The target is a HIT domain-containing protein from Actinomycetes: MSAACTFCRIVAGDAPAQVMARWQDAIAIVPLSPVTEGHVLVIPTVHVVDATEDPRVAGVVMQCAAEYAASVGGALNLITSKGREATQTVFHLHIHVVPRAAADGLPLPWTPQQEQRTA

The starting binder is a nanobody: QVQLVESGGGLVQAGGSLRLSCAASGFTVRGYSAYWYRQAPGKEREWVAAIIGPGDRIRYADSVKGRFTISRDNAKNTVYLQMNSLKPEDTAVYYCNVLKRVSRGISLAYWGQGTQVTVSA

Residues are numbered sequentially along each chain, not by an antibody scheme. The site runs from a target loop (Ala12 to Val19) through a strand (Met20 to Trp23) and includes a helix carrying Glu67, Tyr68 and Ser71. The nanobody meets the loop mainly with its framework, CDR1 and CDR2, while CDR3 pairs with the strand and reaches the helix. All structures and outcomes here are computed predictions, not measurements. Each variant is compared with the baseline, the best design so far.

Gly105Tyr/Leu108Ile would impair recognition of the target. True?

Prediction: True, modelled recognition is impaired, and the baseline stays. In CDR3, Gly105 only grazes the target, while Leu108 rests against target Tyr68. The variant has no reliable pose, so neither change can be singled out.

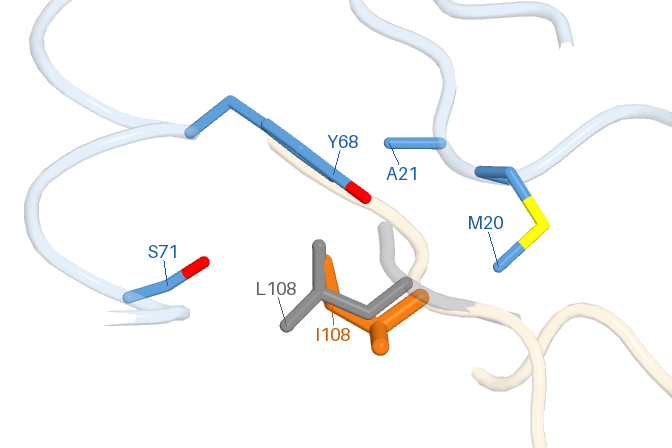
Leu108Ile near target Met20, Ala21, Tyr68 and Ser71, with the old side chain gray, the new one orange and target residues blue. These views use one predicted model apiece and draw its polar contacts as dashes; the text follows the consensus of the predictions, so the two can differ.

If the Gly105Asn variant were made, would it lose grip on the target?

Prediction: No, its predicted grip tightens, and it becomes the baseline. Like glycine, asparagine only brushes target Arg22, Trp23 and Gln24, though it also reaches Glu67. The binder's neighboring Ile106 gains packing against target Ala21, so the benefit may come from how CDR3 settles.

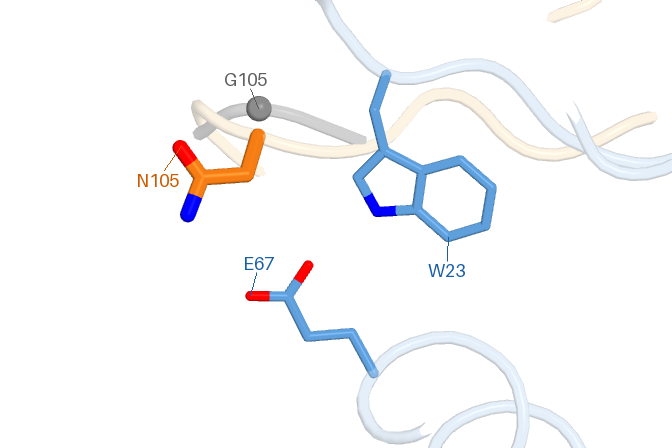
Gly105Asn beside target Trp23 and Glu67.

Would Tyr35Arg make the nanobody bind any differently from the baseline?

Prediction: No, expected binding is essentially the same, and Tyr35 stays. Both side chains at this CDR1 position lie against target Val19. Arginine's long hydrocarbon stem can plausibly stand in for the ring.

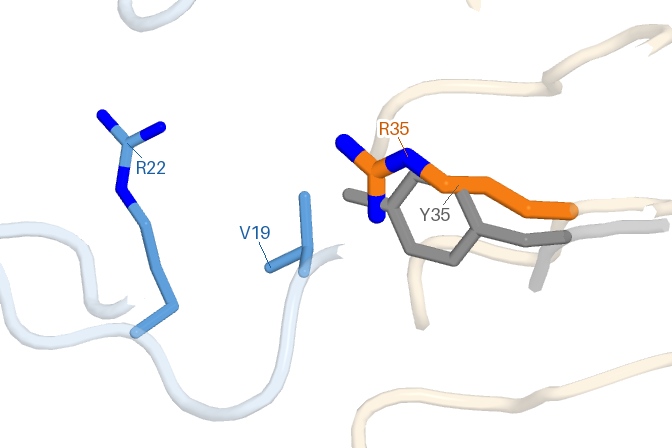
Tyr35Arg with target Val19 and Arg22.

Does Tyr35Gln/Ile52Val raise, lower or preserve binding?

Prediction: It lowers computed binding and is dropped. Gln35 merely skims target Ala17 and Val19, giving up tyrosine's packing on the valine. In CDR2, the shorter Val52 loses a faint contact with target Gly13. Either loss could contribute.

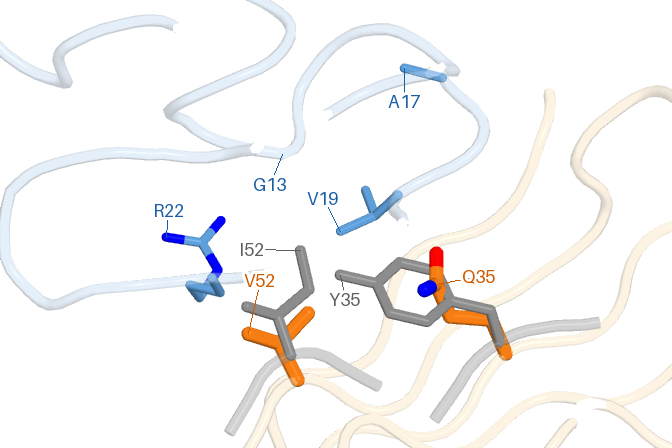
Tyr35Gln/Ile52Val with target Gly13, Ala17, Val19 and Arg22.

Leu99Trp/Leu108Asp would weaken recognition. True?

Prediction: True, predicted recognition is far weaker, and both leucines stay. These CDR3 residues cover target Val19 and Tyr68, respectively. Tryptophan may crowd the first spot, and aspartate may bring charge onto a nonpolar surface, but the model cannot place the variant with confidence.

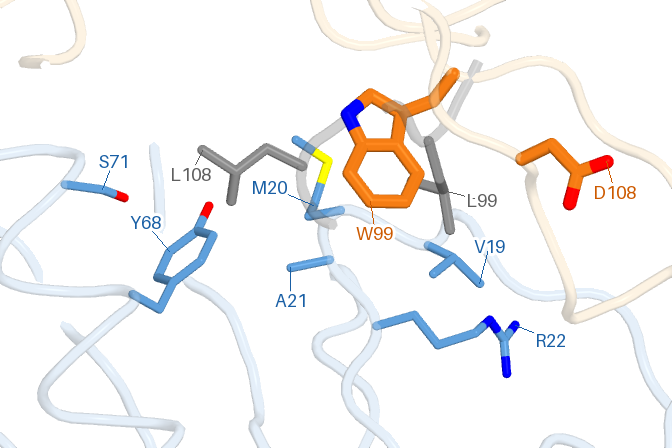
Leu99Trp/Leu108Asp with target Val19 to Arg22, Tyr68 and Ser71.

Would Leu108Gln alone loosen the nanobody's grip?

Prediction: Yes, its modelled grip loosens greatly, so Leu108 is retained. No dependable pose emerges, but this time one change is responsible. Glutamine is close to leucine in size yet polar, which suggests that the contact with target Tyr68 needs a hydrophobic partner.

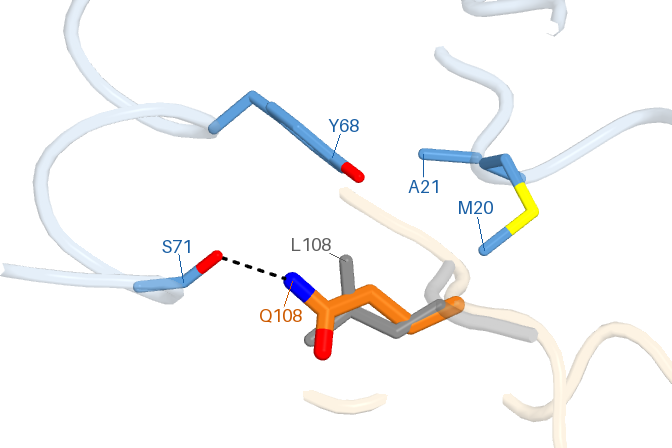
Leu108Gln among target Met20, Ala21, Tyr68 and Ser71.

Would Tyr32Arg make any difference to binding?

Prediction: Yes, the variant is expected to bind more strongly and becomes the baseline. Neither residue at this CDR1 position holds a steady contact with the target, so the contacts do not explain the gain.

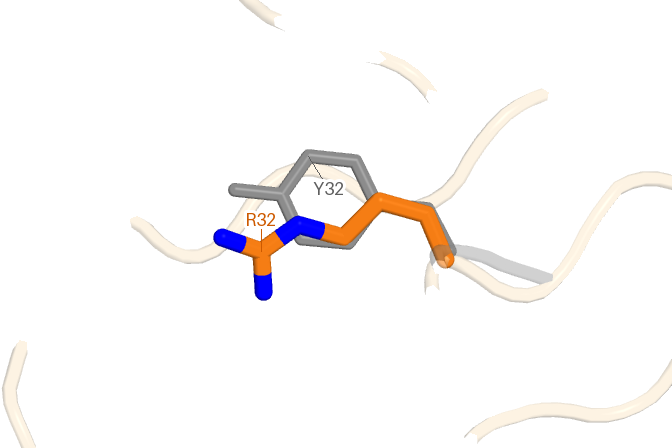
Tyr32Arg, with no target residue close enough to draw.

Is binding raised, lowered or preserved by Tyr35Trp?

Prediction: Computed binding is lowered, and tyrosine stays. Tryptophan still sits against target Val19, but the binder's Asn97 loses its hydrogen bond to that valine's backbone. The larger ring may disturb the close fit this bond requires.

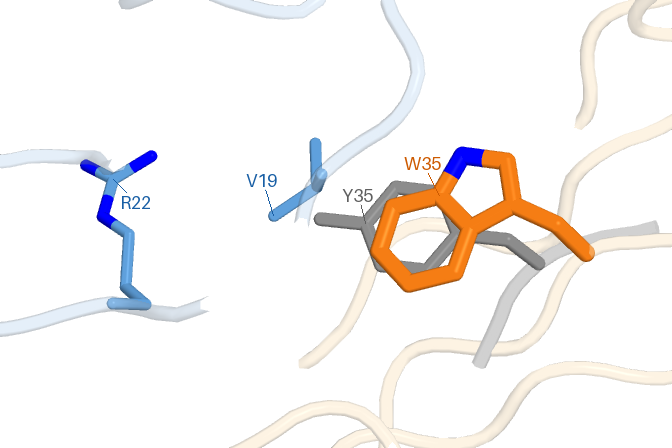
Tyr35Trp beside target Val19 and Arg22.

Ile106Tyr/Ser107Tyr would impair recognition. True?

Prediction: Not true; predicted recognition improves, and both CDR3 changes carry forward. Ile106 lies against target Ala21, Trp23 and Tyr68. Tyr106 keeps Trp23, trades the others for Glu67 and Ser71, and hydrogen-bonds to Ser71. Binder position 107 keeps its backbone-to-backbone bond with target Arg22. The new contacts point toward position 106, though this pair alone cannot assign credit.

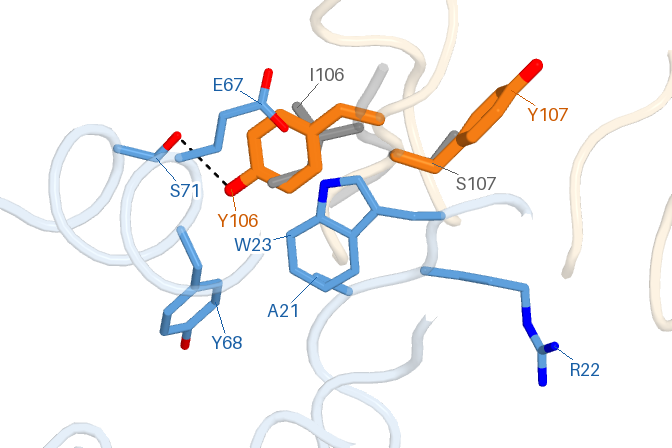
Ile106Tyr/Ser107Tyr with target Ala21 to Trp23, Glu67, Tyr68 and Ser71.

If Tyr35Asp/Tyr106Asn were made, would the nanobody lose grip?

Prediction: Yes, its expected grip loosens sharply, and the baseline stands. Small polar side chains replace two rings, one on target Val19 and the other spanning Trp23 and the helix. Lost packing is a likely cause, though the variant's pose is too uncertain to show it.

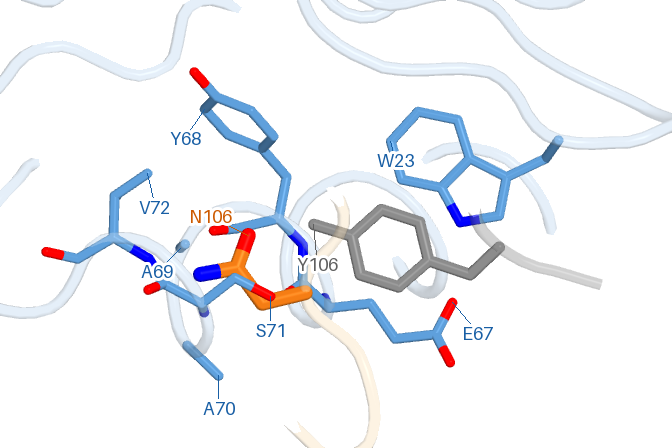
Tyr106Asn, laid onto the earlier design's pose, with target Trp23 and Glu67 to Val72.

Would Ser33Asp/Val102Ile bind any differently from the baseline?

Prediction: Yes, more strongly in the model, and both changes are kept. In CDR1, Ser33 has no stable target contact, whereas Asp33 forms a salt bridge with target Arg22. CDR3 position 102 makes no lasting contact before or after. The charge pair is the likelier explanation, but it is not tested alone.

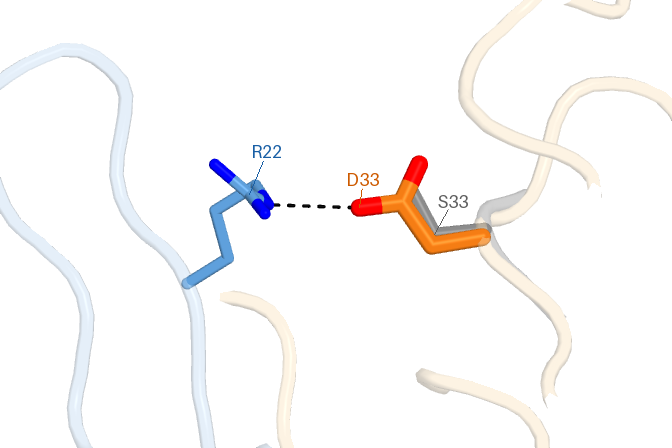
Ser33Asp with target Arg22.

Does Arg59Tyr/Tyr106Trp strengthen, weaken or preserve binding?

Prediction: It weakens predicted binding and is set aside. In CDR2, Arg59's salt bridge to target Asp14 gives way to tyrosine packing on Gly13. Trp106 adds contact with target Ala21 and Tyr68 but lacks the hydrogen bond to Ser71. The extra packing apparently cannot make up for the polar interactions lost.

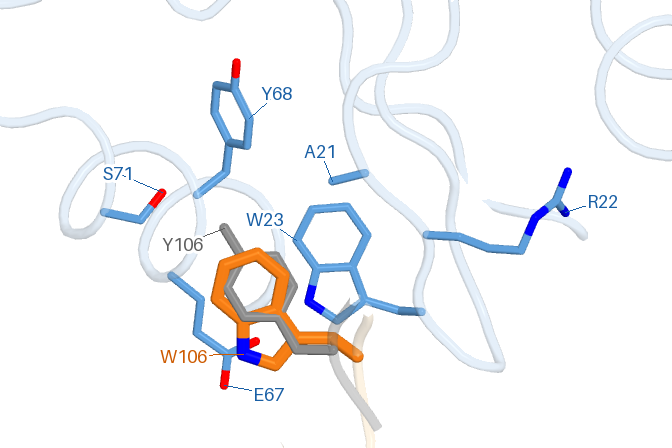
Tyr106Trp with target Ala21 to Trp23, Glu67, Tyr68 and Ser71.

Ser103Thr/Tyr107Ser would harm recognition. True?

Prediction: Not true; modelled recognition stays about level, and the baseline is unchanged. Either residue at CDR3 position 103 just brushes target Glu67. Position 107 bonds to target Arg22 through its backbone, which serine supplies as well as tyrosine. This suggests that Tyr107 contributes little to the earlier paired gain.

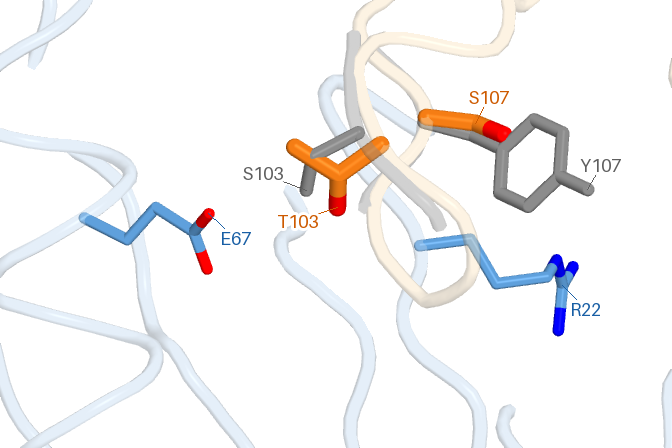
Ser103Thr/Tyr107Ser with target Arg22 and Glu67.

Would the Tyr35Asp/Asn97Leu variant lose its hold on the target?

Prediction: Yes, its computed hold is far looser, and it is discarded. Asp35 gives up tyrosine's packing on target Val19 and hydrogen bond to Arg22. In CDR3, leucine's side chain cannot reproduce Asn97's bond to the Val19 backbone. The effects spread: binder Asp33 loses its salt bridge, and binder Tyr37 loses its bond to target Ala17 and packing on Gln18. A new bond from binder Trp111 to the Val19 backbone does not appear to compensate.

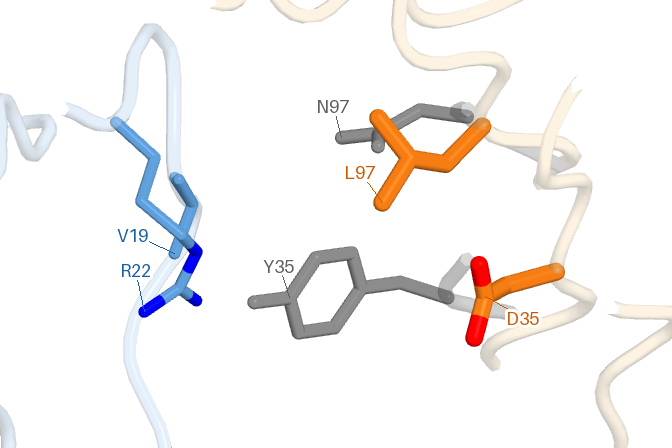
Tyr35Asp/Asn97Leu with target Val19 and Arg22.

Would Arg59Tyr/Leu108Arg alter how the nanobody binds?

Prediction: Yes, it is predicted to bind far more weakly, and neither change is kept. Arg108 hydrogen-bonds to target Ser71 but abandons leucine's packing on Tyr68. Tyr59 lies against target Gly13 and Asp14 without the salt bridge, and binder Arg57 loses its bond to the target's Ala12 backbone. These losses seem to outweigh the new bonds and added framework packing on target Ala15 and Ala17.

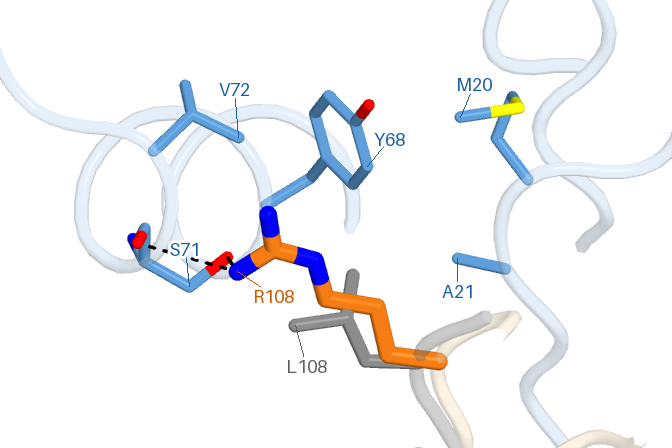
Leu108Arg with target Met20, Ala21, Tyr68, Ser71 and Val72.

Does Asn97Arg/Leu99Lys raise, lower or maintain binding?

Prediction: It lowers expected binding greatly, and the baseline holds. Both original residues engage target Val19, Asn97 by bonding to its backbone and Leu99 by packing. Two long, positive side chains may fit poorly by this valine and the nearby target Arg22, but there is no trustworthy pose to confirm that.

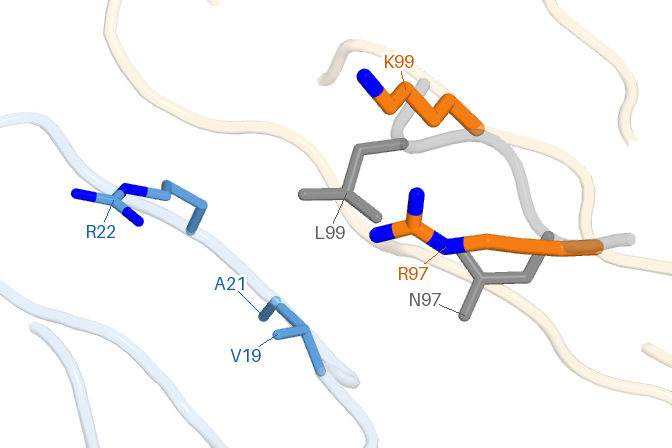
Asn97Arg/Leu99Lys with target Val19, Ala21 and Arg22.

Tyr106Met would impair recognition. True?

Prediction: Not true; computed recognition holds roughly steady, and Tyr106 stays. Methionine keeps the packing on target Trp23 and Glu67 and touches Tyr68 in place of Ser71. The Ser71 hydrogen bond therefore looks dispensable when a flexible, nonpolar side chain fills the space.

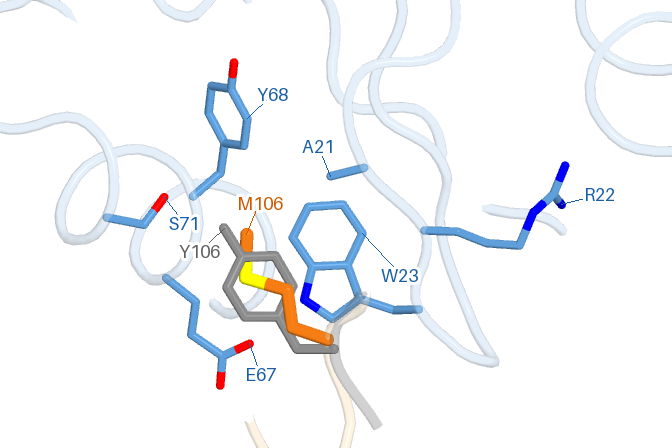
Tyr106Met with target Ala21 to Trp23, Glu67, Tyr68 and Ser71.

The best design overall carries Tyr32Arg/Ser33Asp/Val102Ile/Gly105Asn/Ile106Tyr/Ser107Tyr: QVQLVESGGGLVQAGGSLRLSCAASGFTVRGRDAYWYRQAPGKEREWVAAIIGPGDRIRYADSVKGRFTISRDNAKNTVYLQMNSLKPEDTAVYYCNVLKRISRNYYLAYWGQGTQVTVSA

It is predicted to bind far better than the starting nanobody, with moderate confidence in the modelled interface.

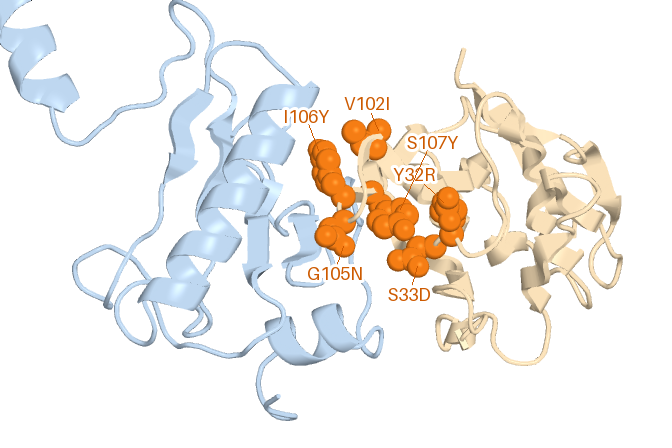
The final complex, with the target pale blue, the binder pale orange and side chains that differ from the start as orange spheres.

The predictions favor a binder that covers target Val19 and Tyr68 with nonpolar surface. Leucine at binder position 108 suits Tyr68, and every variant replacing it fares worse. Around Val19, the favored set is binder Leu99 and Tyr35 for packing, with Asn97 bonding to the target backbone. Arginine is tolerated at position 35. At position 106, tyrosine or methionine spans target Trp23 and the helix.

Binder positions 107 and 109 pair with the target strand through their backbones, and 107 accepts serine or tyrosine. The favored design also matches the target's charges, with binder Asp33 facing Arg22 and binder Arg59 facing Asp14. Asn105 and Arg32 help the binder despite little or no direct contact. Its Tyr37, Trp47, Arg57 and Trp111 hold the target loop, though no variant tests them.

The predictions argue against polar or charged residues at binder position 108 and tryptophan at 35. Less directly, since the evidence comes from paired changes, they discourage aspartate or glutamine at 35, asparagine at 106, bulky or charged residues at 99, and giving up Asn97 or Arg59.